Client: The target is a HEAT repeat domain-containing protein from Pantoea: MGSVEDTNENALELIGSITRQILLNSPKVSKEDLINALNKLSRDTDDWYVKAACLRALQMLKNRLH

The starting nanobody, numbered sequentially, is: QVQLQESGGGLVQAGGSLRLSCAASGTTLSNKRVGWYRQAPGKEREFVATIAAYNVKVYADSVKGRFTISRDNAKNTVYLQMNSLKPEDTAVYYCAVAVGRRSRYPDDYDYWGQGTQVTVSS

Predicted structure:
């Protein structure tokens, strides 16, 4: 069973992964780029754990939940 | 046809380490959710760890900090590194993969391996 720590770690890992992916094709990454990519991934994935990580990542970017 | 084969089990003393492998044929494991489960005699099968797309990982509380799940796409293999093993880790370990719609639900998988025995002696 996943924990809050797993969800937070997964969200940060996901943000890092998407950041690296964008930087392969662009010289910079904006907060809006990350939000758009996460929204698209959330719509496109069937995986429960990936959707949960997307939601948490979006919360972190939009609300600064630290 | 999809087949999963676990390997790397065996007998080890408490405190020792083992690495389990889950090799797939008939499907690629990249970007798919792969889970490890275990079942001791007389007990229900229990969740151990899962790895999903984008390196998303989840562990059971009983193994967190001791076990690490990872993926090698070039070998089409998922690993479970088990450190600091305890007698309570003794079980048959199974891997499983979810493809498509089964990914919608935690613990829901399309294909399962036959299992590999892990025995931890005190």
């Amino acid at each position: 069973m996943g924990s809050v720590e797993d969800t937070n770690e997964n969200a940060l890992e996901l943000i890092g992964s998407i950041t690296r992916q964008i930087l392969l094709n662009s010289p910079k990454v904006s907060k809006e780029d990350l939000i758009n990519a996460l929204n698209k991934l959330s719509r496109d994935t069937d995986d429960w754990y990936v959707k949960a990580a997307c939601l948490r990542a979006l919360q972190m970017l939009k609300n600064r939940l630290h | 046809q999809v087949q999963l084969q676990e390997s790397g089990g065996g007998l080890v003393q408490a405190g020792g380490s083992l690495r389990l492998s889950c090799a797939a044929s008939g499907t690629t494991l990249s970007n798919k959710r792969v889970g490890w489960y275990r079942q001791a005699p007389g007990k229900e099968r229990e969740f151990v760890a899962t790895i999903a797309a984008y390196n998303v990982k989840v562990y059971a509380d009983s193994v967190k900090g001791r076990f690490t799940i990872s993926r090698d796409n070039a070998k089409n293999t998922v690993y479970l590194q088990m450190n600091s093993l305890k007698p309570e880790d003794t079980a048959v370990y199974y891997c499983a993969v979810a493809v498509g719609r089964r990914s919608r639900y935690p613990d829901d998988y399309d294909y399962w391996g036959q299992g590999t025995q892990v025995t931890v002696s005190s």

Consultant: All structures and binding outcomes here are predictions from modeled interfaces, not measurements.

Client: Does Leu29Phe gain or lose affinity relative to the starting design, our parent?

Consultant: Neither, by prediction. Neither side chain at this CDR1 position makes steady contact with the target, so the parent stays.

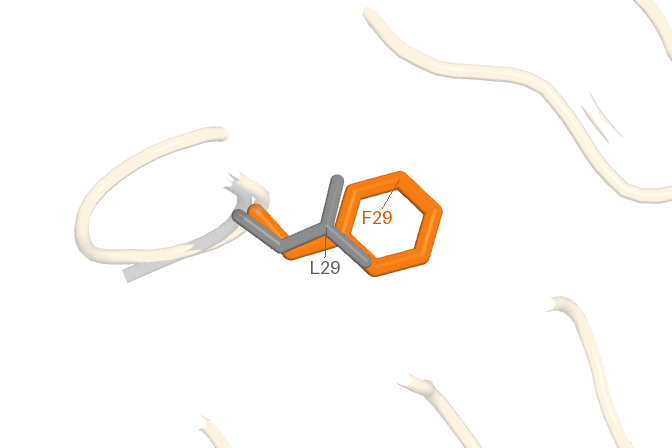
Leu29Phe, with no target residue nearby; close-ups show old side chains gray, new ones orange and target residues blue. These views use one predicted model apiece and draw its polar contacts as dashes; the text goes by what most predictions agree on, which may be fewer bonds.

Client: After Pro106Phe, how well does the nanobody bind?

Consultant: Probably far less well. Pro106 in CDR3 rests against target Trp48 and Tyr49, whereas the mutant has no reliable modeled placement. Proline's compact ring may both fit those aromatics and hold the loop in shape.

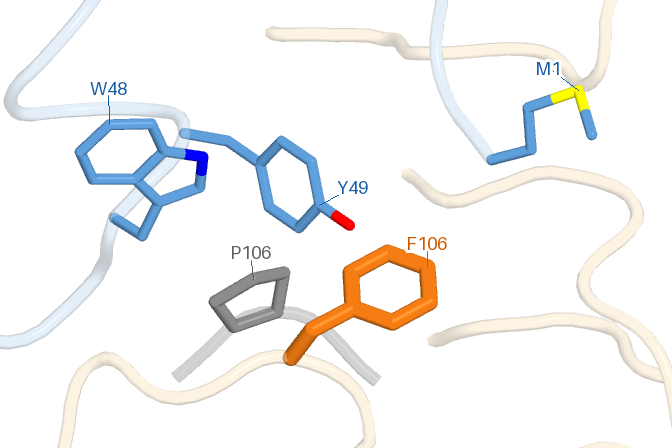
Pro106Phe with target Met1, Trp48 and Tyr49.

Client: Should Val56Leu be considered a gain-of-binding mutant?

Consultant: Yes, the predicted gain is large. Val56 in CDR2 touches target Asn10 and Tyr49; leucine keeps Asn10 and trades Tyr49 for Glu13 and Val50. Its longer nonpolar side chain probably fills the space between the target's helices better. This becomes the parent.

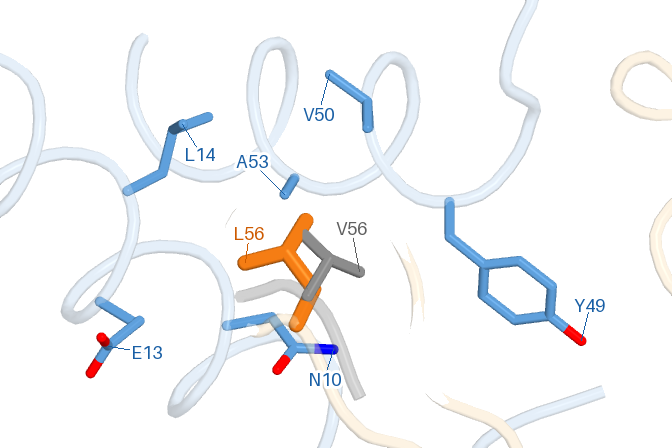
Val56Leu with target Asn10, Glu13, Tyr49 and Val50.

Client: Would Arg33Phe + Tyr105Asp help or hurt the interaction?

Consultant: Hurt, badly, in the model. Phe33 in CDR1 lies against target Tyr49 as arginine does, while CDR3 position 105 loses its faint touch on Trp48. Binder Lys64 loses a salt bridge to Glu5, and Ser103 and Arg104 stop packing against Asp47 and Asp46. Removing positive charge and adding negative may suit this acidic patch poorly, though neither substitution is tested alone.

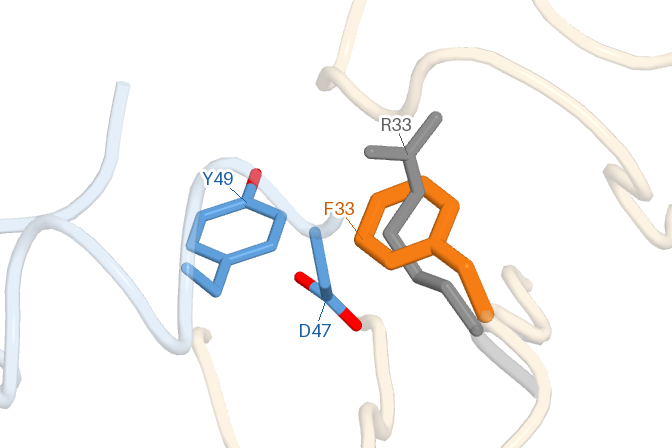
Arg33Phe with target Asp47 and Tyr49.

Client: Hypothetically, would the nanobody grip its target more or less tightly with Asn31Gly + Val58Ala?

Consultant: More tightly, the prediction says. Position 31 in CDR1 has no steady target contact either way. In CDR2, Ala58 sits against target Asp6 where valine meets Tyr49, and binder Pro106 loses a backbone hydrogen bond to Tyr49. A smaller side chain may let CDR2 settle closer, but the credit belongs to the pair. Both carry forward.

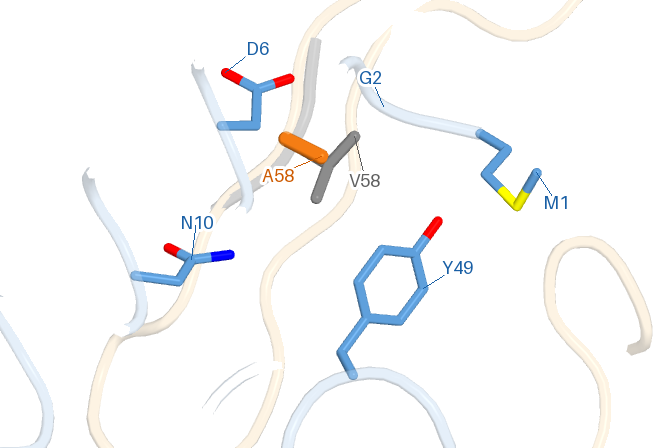
Val58Ala with target Asp6 and Tyr49.

Client: I only have budget for improvements. Does Lys57Tyr + Pro106Trp qualify?

Consultant: It doesn't; predicted binding drops sharply. Tyr57 keeps the backbone hydrogen bond to target Asn10 and adds a hydrogen bond to Glu9. Trp106 touches Met1, Trp48 and Tyr49, just as proline does. Binder Arg33 gains contact with Asp47, but Ala58 leaves Asp6, and Ser103 and Arg104 lose backbone bonds to Trp48 and Asp46. That suggests a disturbed CDR3, though either substitution could contribute.

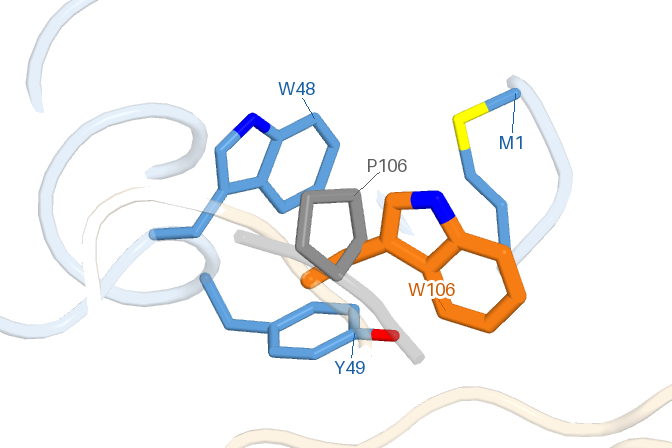
Pro106Trp with target Met1, Trp48 and Tyr49.

Client: Does Thr50Tyr + Pro106Val lose or gain affinity?

Consultant: It is predicted to lose a great deal. Tyr50 in CDR2 still meets target Tyr49, but Val106 keeps only Trp48, giving up Met1 and Tyr49. Binder Arg33 again picks up Asp47, and the same CDR3 backbone bonds disappear. Even a small replacement may not mimic proline, although the bulkier Tyr50 could also be responsible.

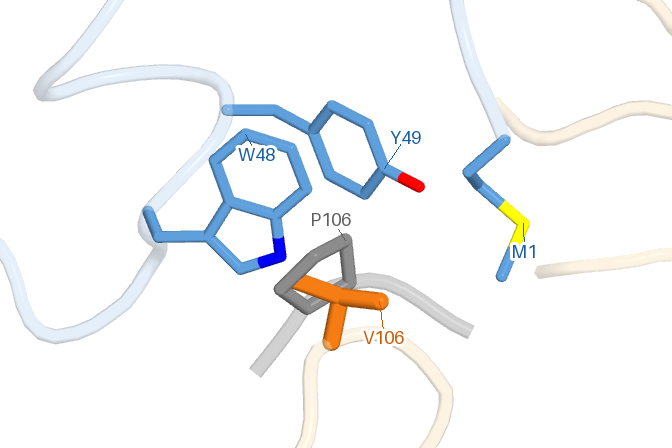
Pro106Val with target Met1, Trp48 and Tyr49.

Client: How well does it bind after Ala53Val?

Consultant: Probably less well than the parent. Both side chains at this CDR2 position merely graze target Val50, so the contacts don't explain the loss.

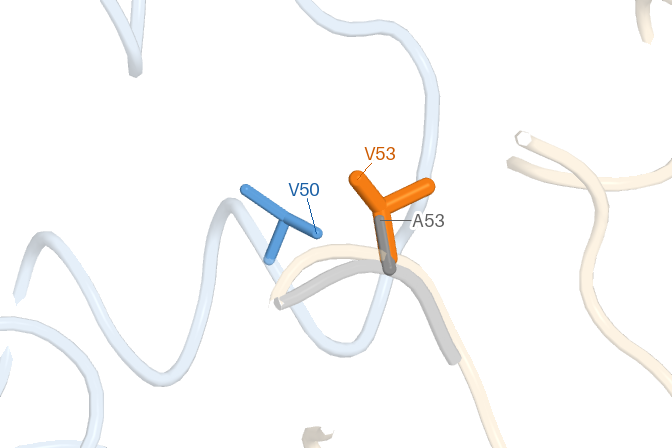
Ala53Val with target Val50.

Client: Is Arg104Pro a gain-of-binding mutant?

Consultant: No, predicted binding is about level, and the parent stays. Arg104 lies against target Asp46 and bonds to it backbone to backbone; proline only brushes Asp46 and Trp48. Binder Ser103 also loses its backbone bond to Trp48. These bonds therefore look dispensable, and their loss alone is unlikely to explain the earlier drops.

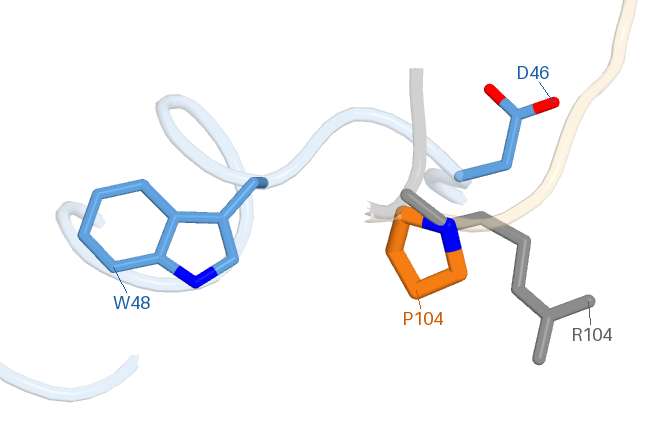
Arg104Pro with target Asp46 and Trp48.

Client: Would Leu56Phe + Ala58His help or hurt?

Consultant: The model says they hurt severely. The parent's Leu56 nestles against target Asn10, Glu13 and Val50, and Ala58 against Asp6, but the mutant cannot be placed with confidence. Rigid rings at both positions may overcrowd this face of CDR2.

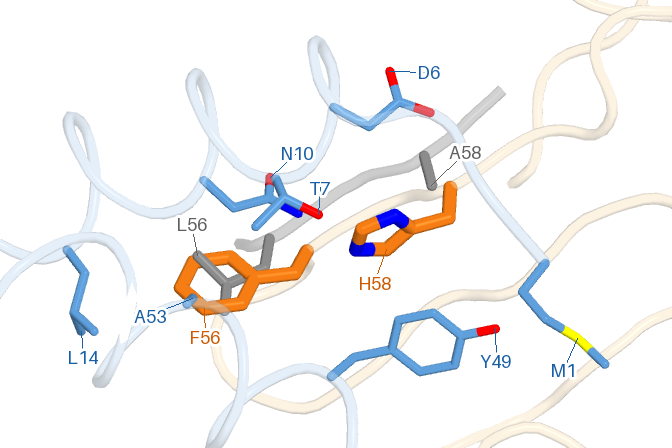
Leu56Phe + Ala58His with target Asp6, Asn10, Leu14 and Tyr49.

Client: Would Tyr54Arg + Asp107Phe make it a worse binder or a better one?

Consultant: Far worse, by prediction, with no dependable binding arrangement. Tyr54 in CDR2 covers target Leu14, Leu41 and Val50, while Asp107 in CDR3 only skims Met1. Replacing an aromatic ring with a charged group on that hydrophobic patch is the likelier cause, but the pair isn't separated.

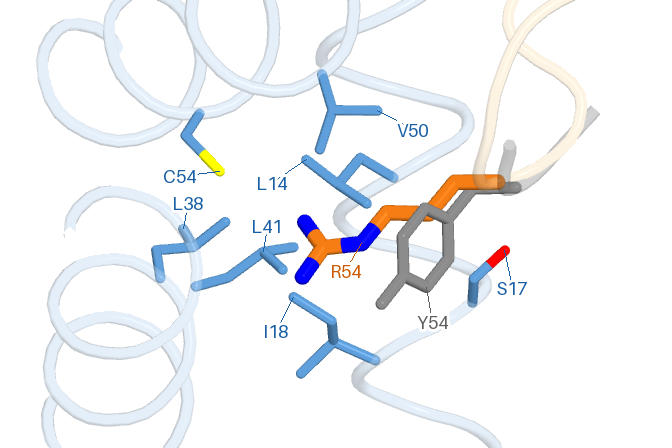
Tyr54Arg, laid onto the parent's pose, with target Leu14, Leu41 and Val50.

Client: Does Pro106Tyr earn a place in my budget?

Consultant: No, expected binding goes down. Tyrosine keeps no steady hold on proline's partners, target Met1, Trp48 and Tyr49, and binder Arg104 loses Asp46. As a lone substitution, it supports the idea that proline's shape matters here.

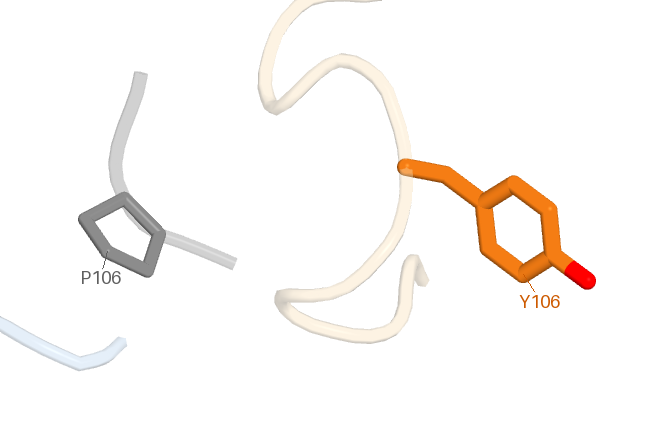
Pro106Tyr, with the parent laid onto the mutant's pose and no target residue near enough to draw.

Client: Does Ala58Thr + Ser103Gln gain or lose affinity?

Consultant: Neither, in the model. Thr58 keeps target Asp6 and adds Gly2 and Tyr49. Gln103 retains serine's contact with Asp47 and backbone bond to Trp48. The extra contacts bring no evident net benefit, so the parent stays.

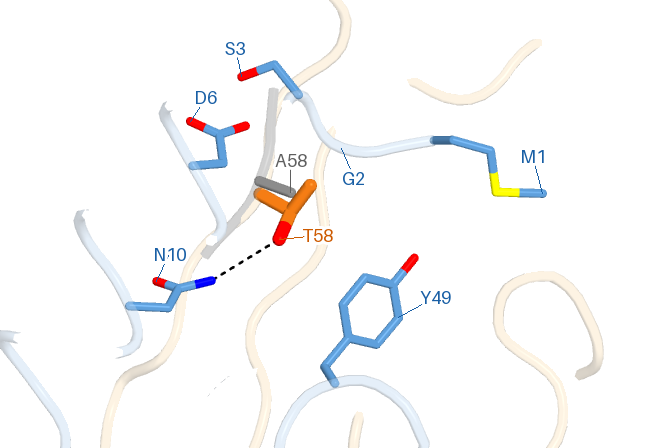
Ala58Thr with target Gly2, Asp6 and Tyr49.

Client: After Tyr59Ser + Tyr105Gly, how well does it bind?

Consultant: Probably better than before. Ser59 in CDR2 keeps the backbone hydrogen bond to target Asp6, which needs no ring, and Gly105 grazes Trp48 as tyrosine does. Binder Ser103 and Arg104 lose their backbone bonds, and Arg104 its packing against Asp46. These contacts don't explain the gain, and neither substitution can claim it alone. This is the new parent.

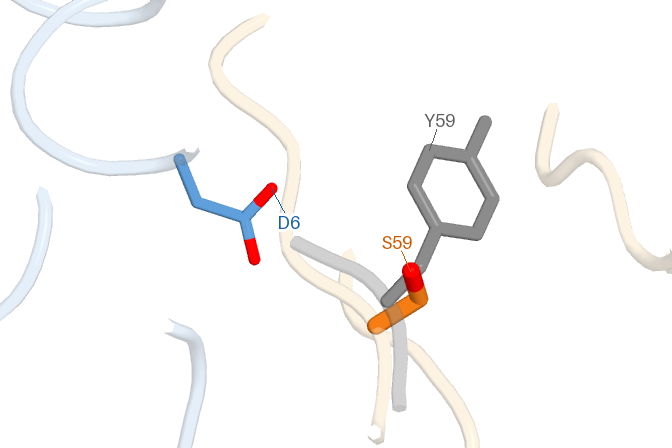
Tyr59Ser with target Asp6.

Client: Should Tyr54Leu + Pro106Leu count as gaining binding?

Consultant: No, the predicted loss is large. Leu54 holds target Leu41 but not Leu14 or Val50, and Leu106 keeps Trp48 and Tyr49 but not Met1. Binder Arg33 loses its salt bridge to Asp47; new contacts from binder Ala52 to Tyr49 and binder Ala53 to Asp47 don't compensate. Hydrophobicity alone seems insufficient, since leucine lacks both tyrosine's breadth and proline's rigidity.

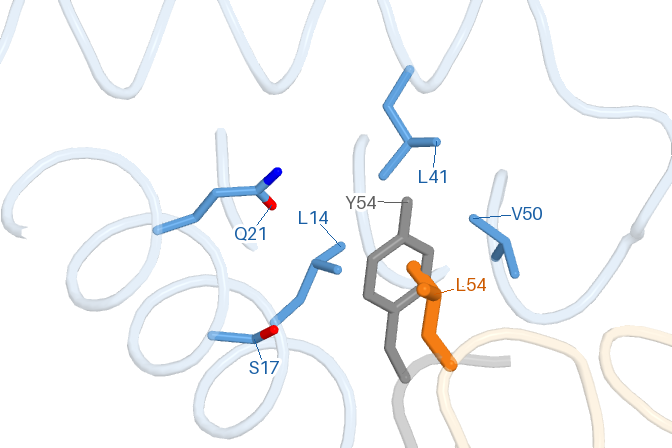
Tyr54Leu with target Leu14, Leu41 and Val50.

Client: Would Ala58Met help or hurt?

Consultant: It is expected to hurt. Methionine keeps alanine's contacts with target Asp6 and Tyr49 and adds Gly2. Since threonine appears tolerated, this spot probably has room for a short side chain but not a long one.

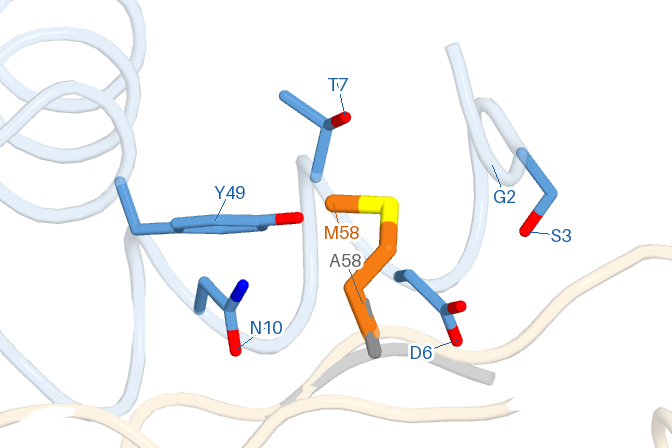
Ala58Met with target Gly2, Asp6 and Tyr49.

Client: Hypothetically, would Leu56Val + Ser59Tyr weaken or strengthen the nanobody's hold on the target?

Consultant: Weaken it greatly, the model says. Val56 keeps target Asn10 but gives up Glu13 and Val50 for Tyr49, while Tyr59 retains the backbone bond to Asp6. Given the earlier effect of Val56Leu alone, losing leucine probably explains much of this.

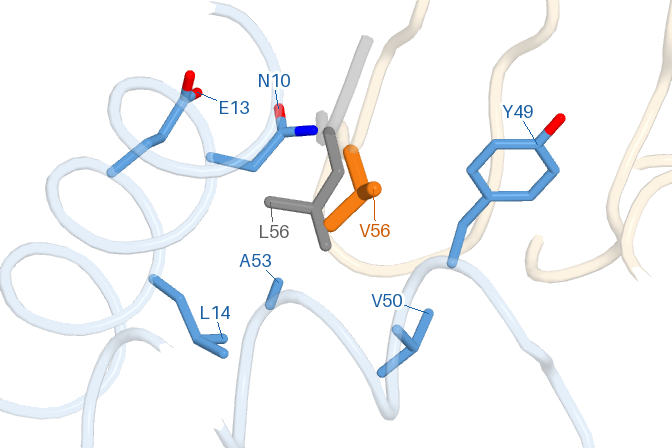
Leu56Val with target Asn10, Glu13, Tyr49 and Val50.

Client: Which design comes out best, and what does this target want?

Consultant: The best combines Asn31Gly + Val56Leu + Val58Ala + Tyr59Ser + Tyr105Gly. It has a confidently modeled interface and is predicted to bind far better than the starting design: QVQLQESGGGLVQAGGSLRLSCAASGTTLSGKRVGWYRQAPGKEREFVATIAAYNLKASADSVKGRFTISRDNAKNTVYLQMNSLKPEDTAVYYCAVAVGRRSRGPDDYDYWGQGTQVTVSS

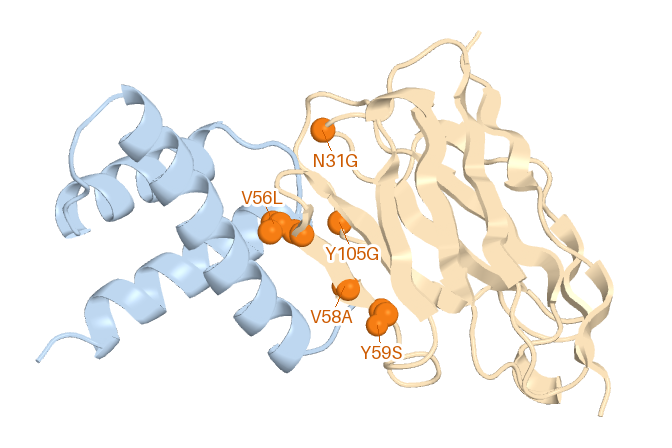
The final complex, with the target pale blue, the binder pale orange and the substituted side chains as orange spheres.

Consultant: The predictions favor an interface carried largely by CDR2. Leucine at binder position 56, against target Asn10, Glu13 and Val50, is the clearest single gain. They also favor Tyr54 spanning Leu14, Leu41 and Val50, although it is only replaced in pairs, along with alanine at 53 and a short side chain at 58. Binder positions 57 and 59 hydrogen-bond to Asn10 and Asp6 through their backbones.

Around that core, the modeled interface has binder Arg33 and Lys64 forming salt bridges with Asp47 and Asp6, Thr50 against Tyr49, and framework Phe47 against Met1. In CDR3, the predictions favor Pro106 against Met1, Trp48 and Tyr49, while positions 103 and 104 look tolerant.

They argue against replacing Pro106, shortening Leu56 or putting bulk at 58 and, less directly, against charge on the hydrophobic patch or added acidity near Asp46 and Asp47.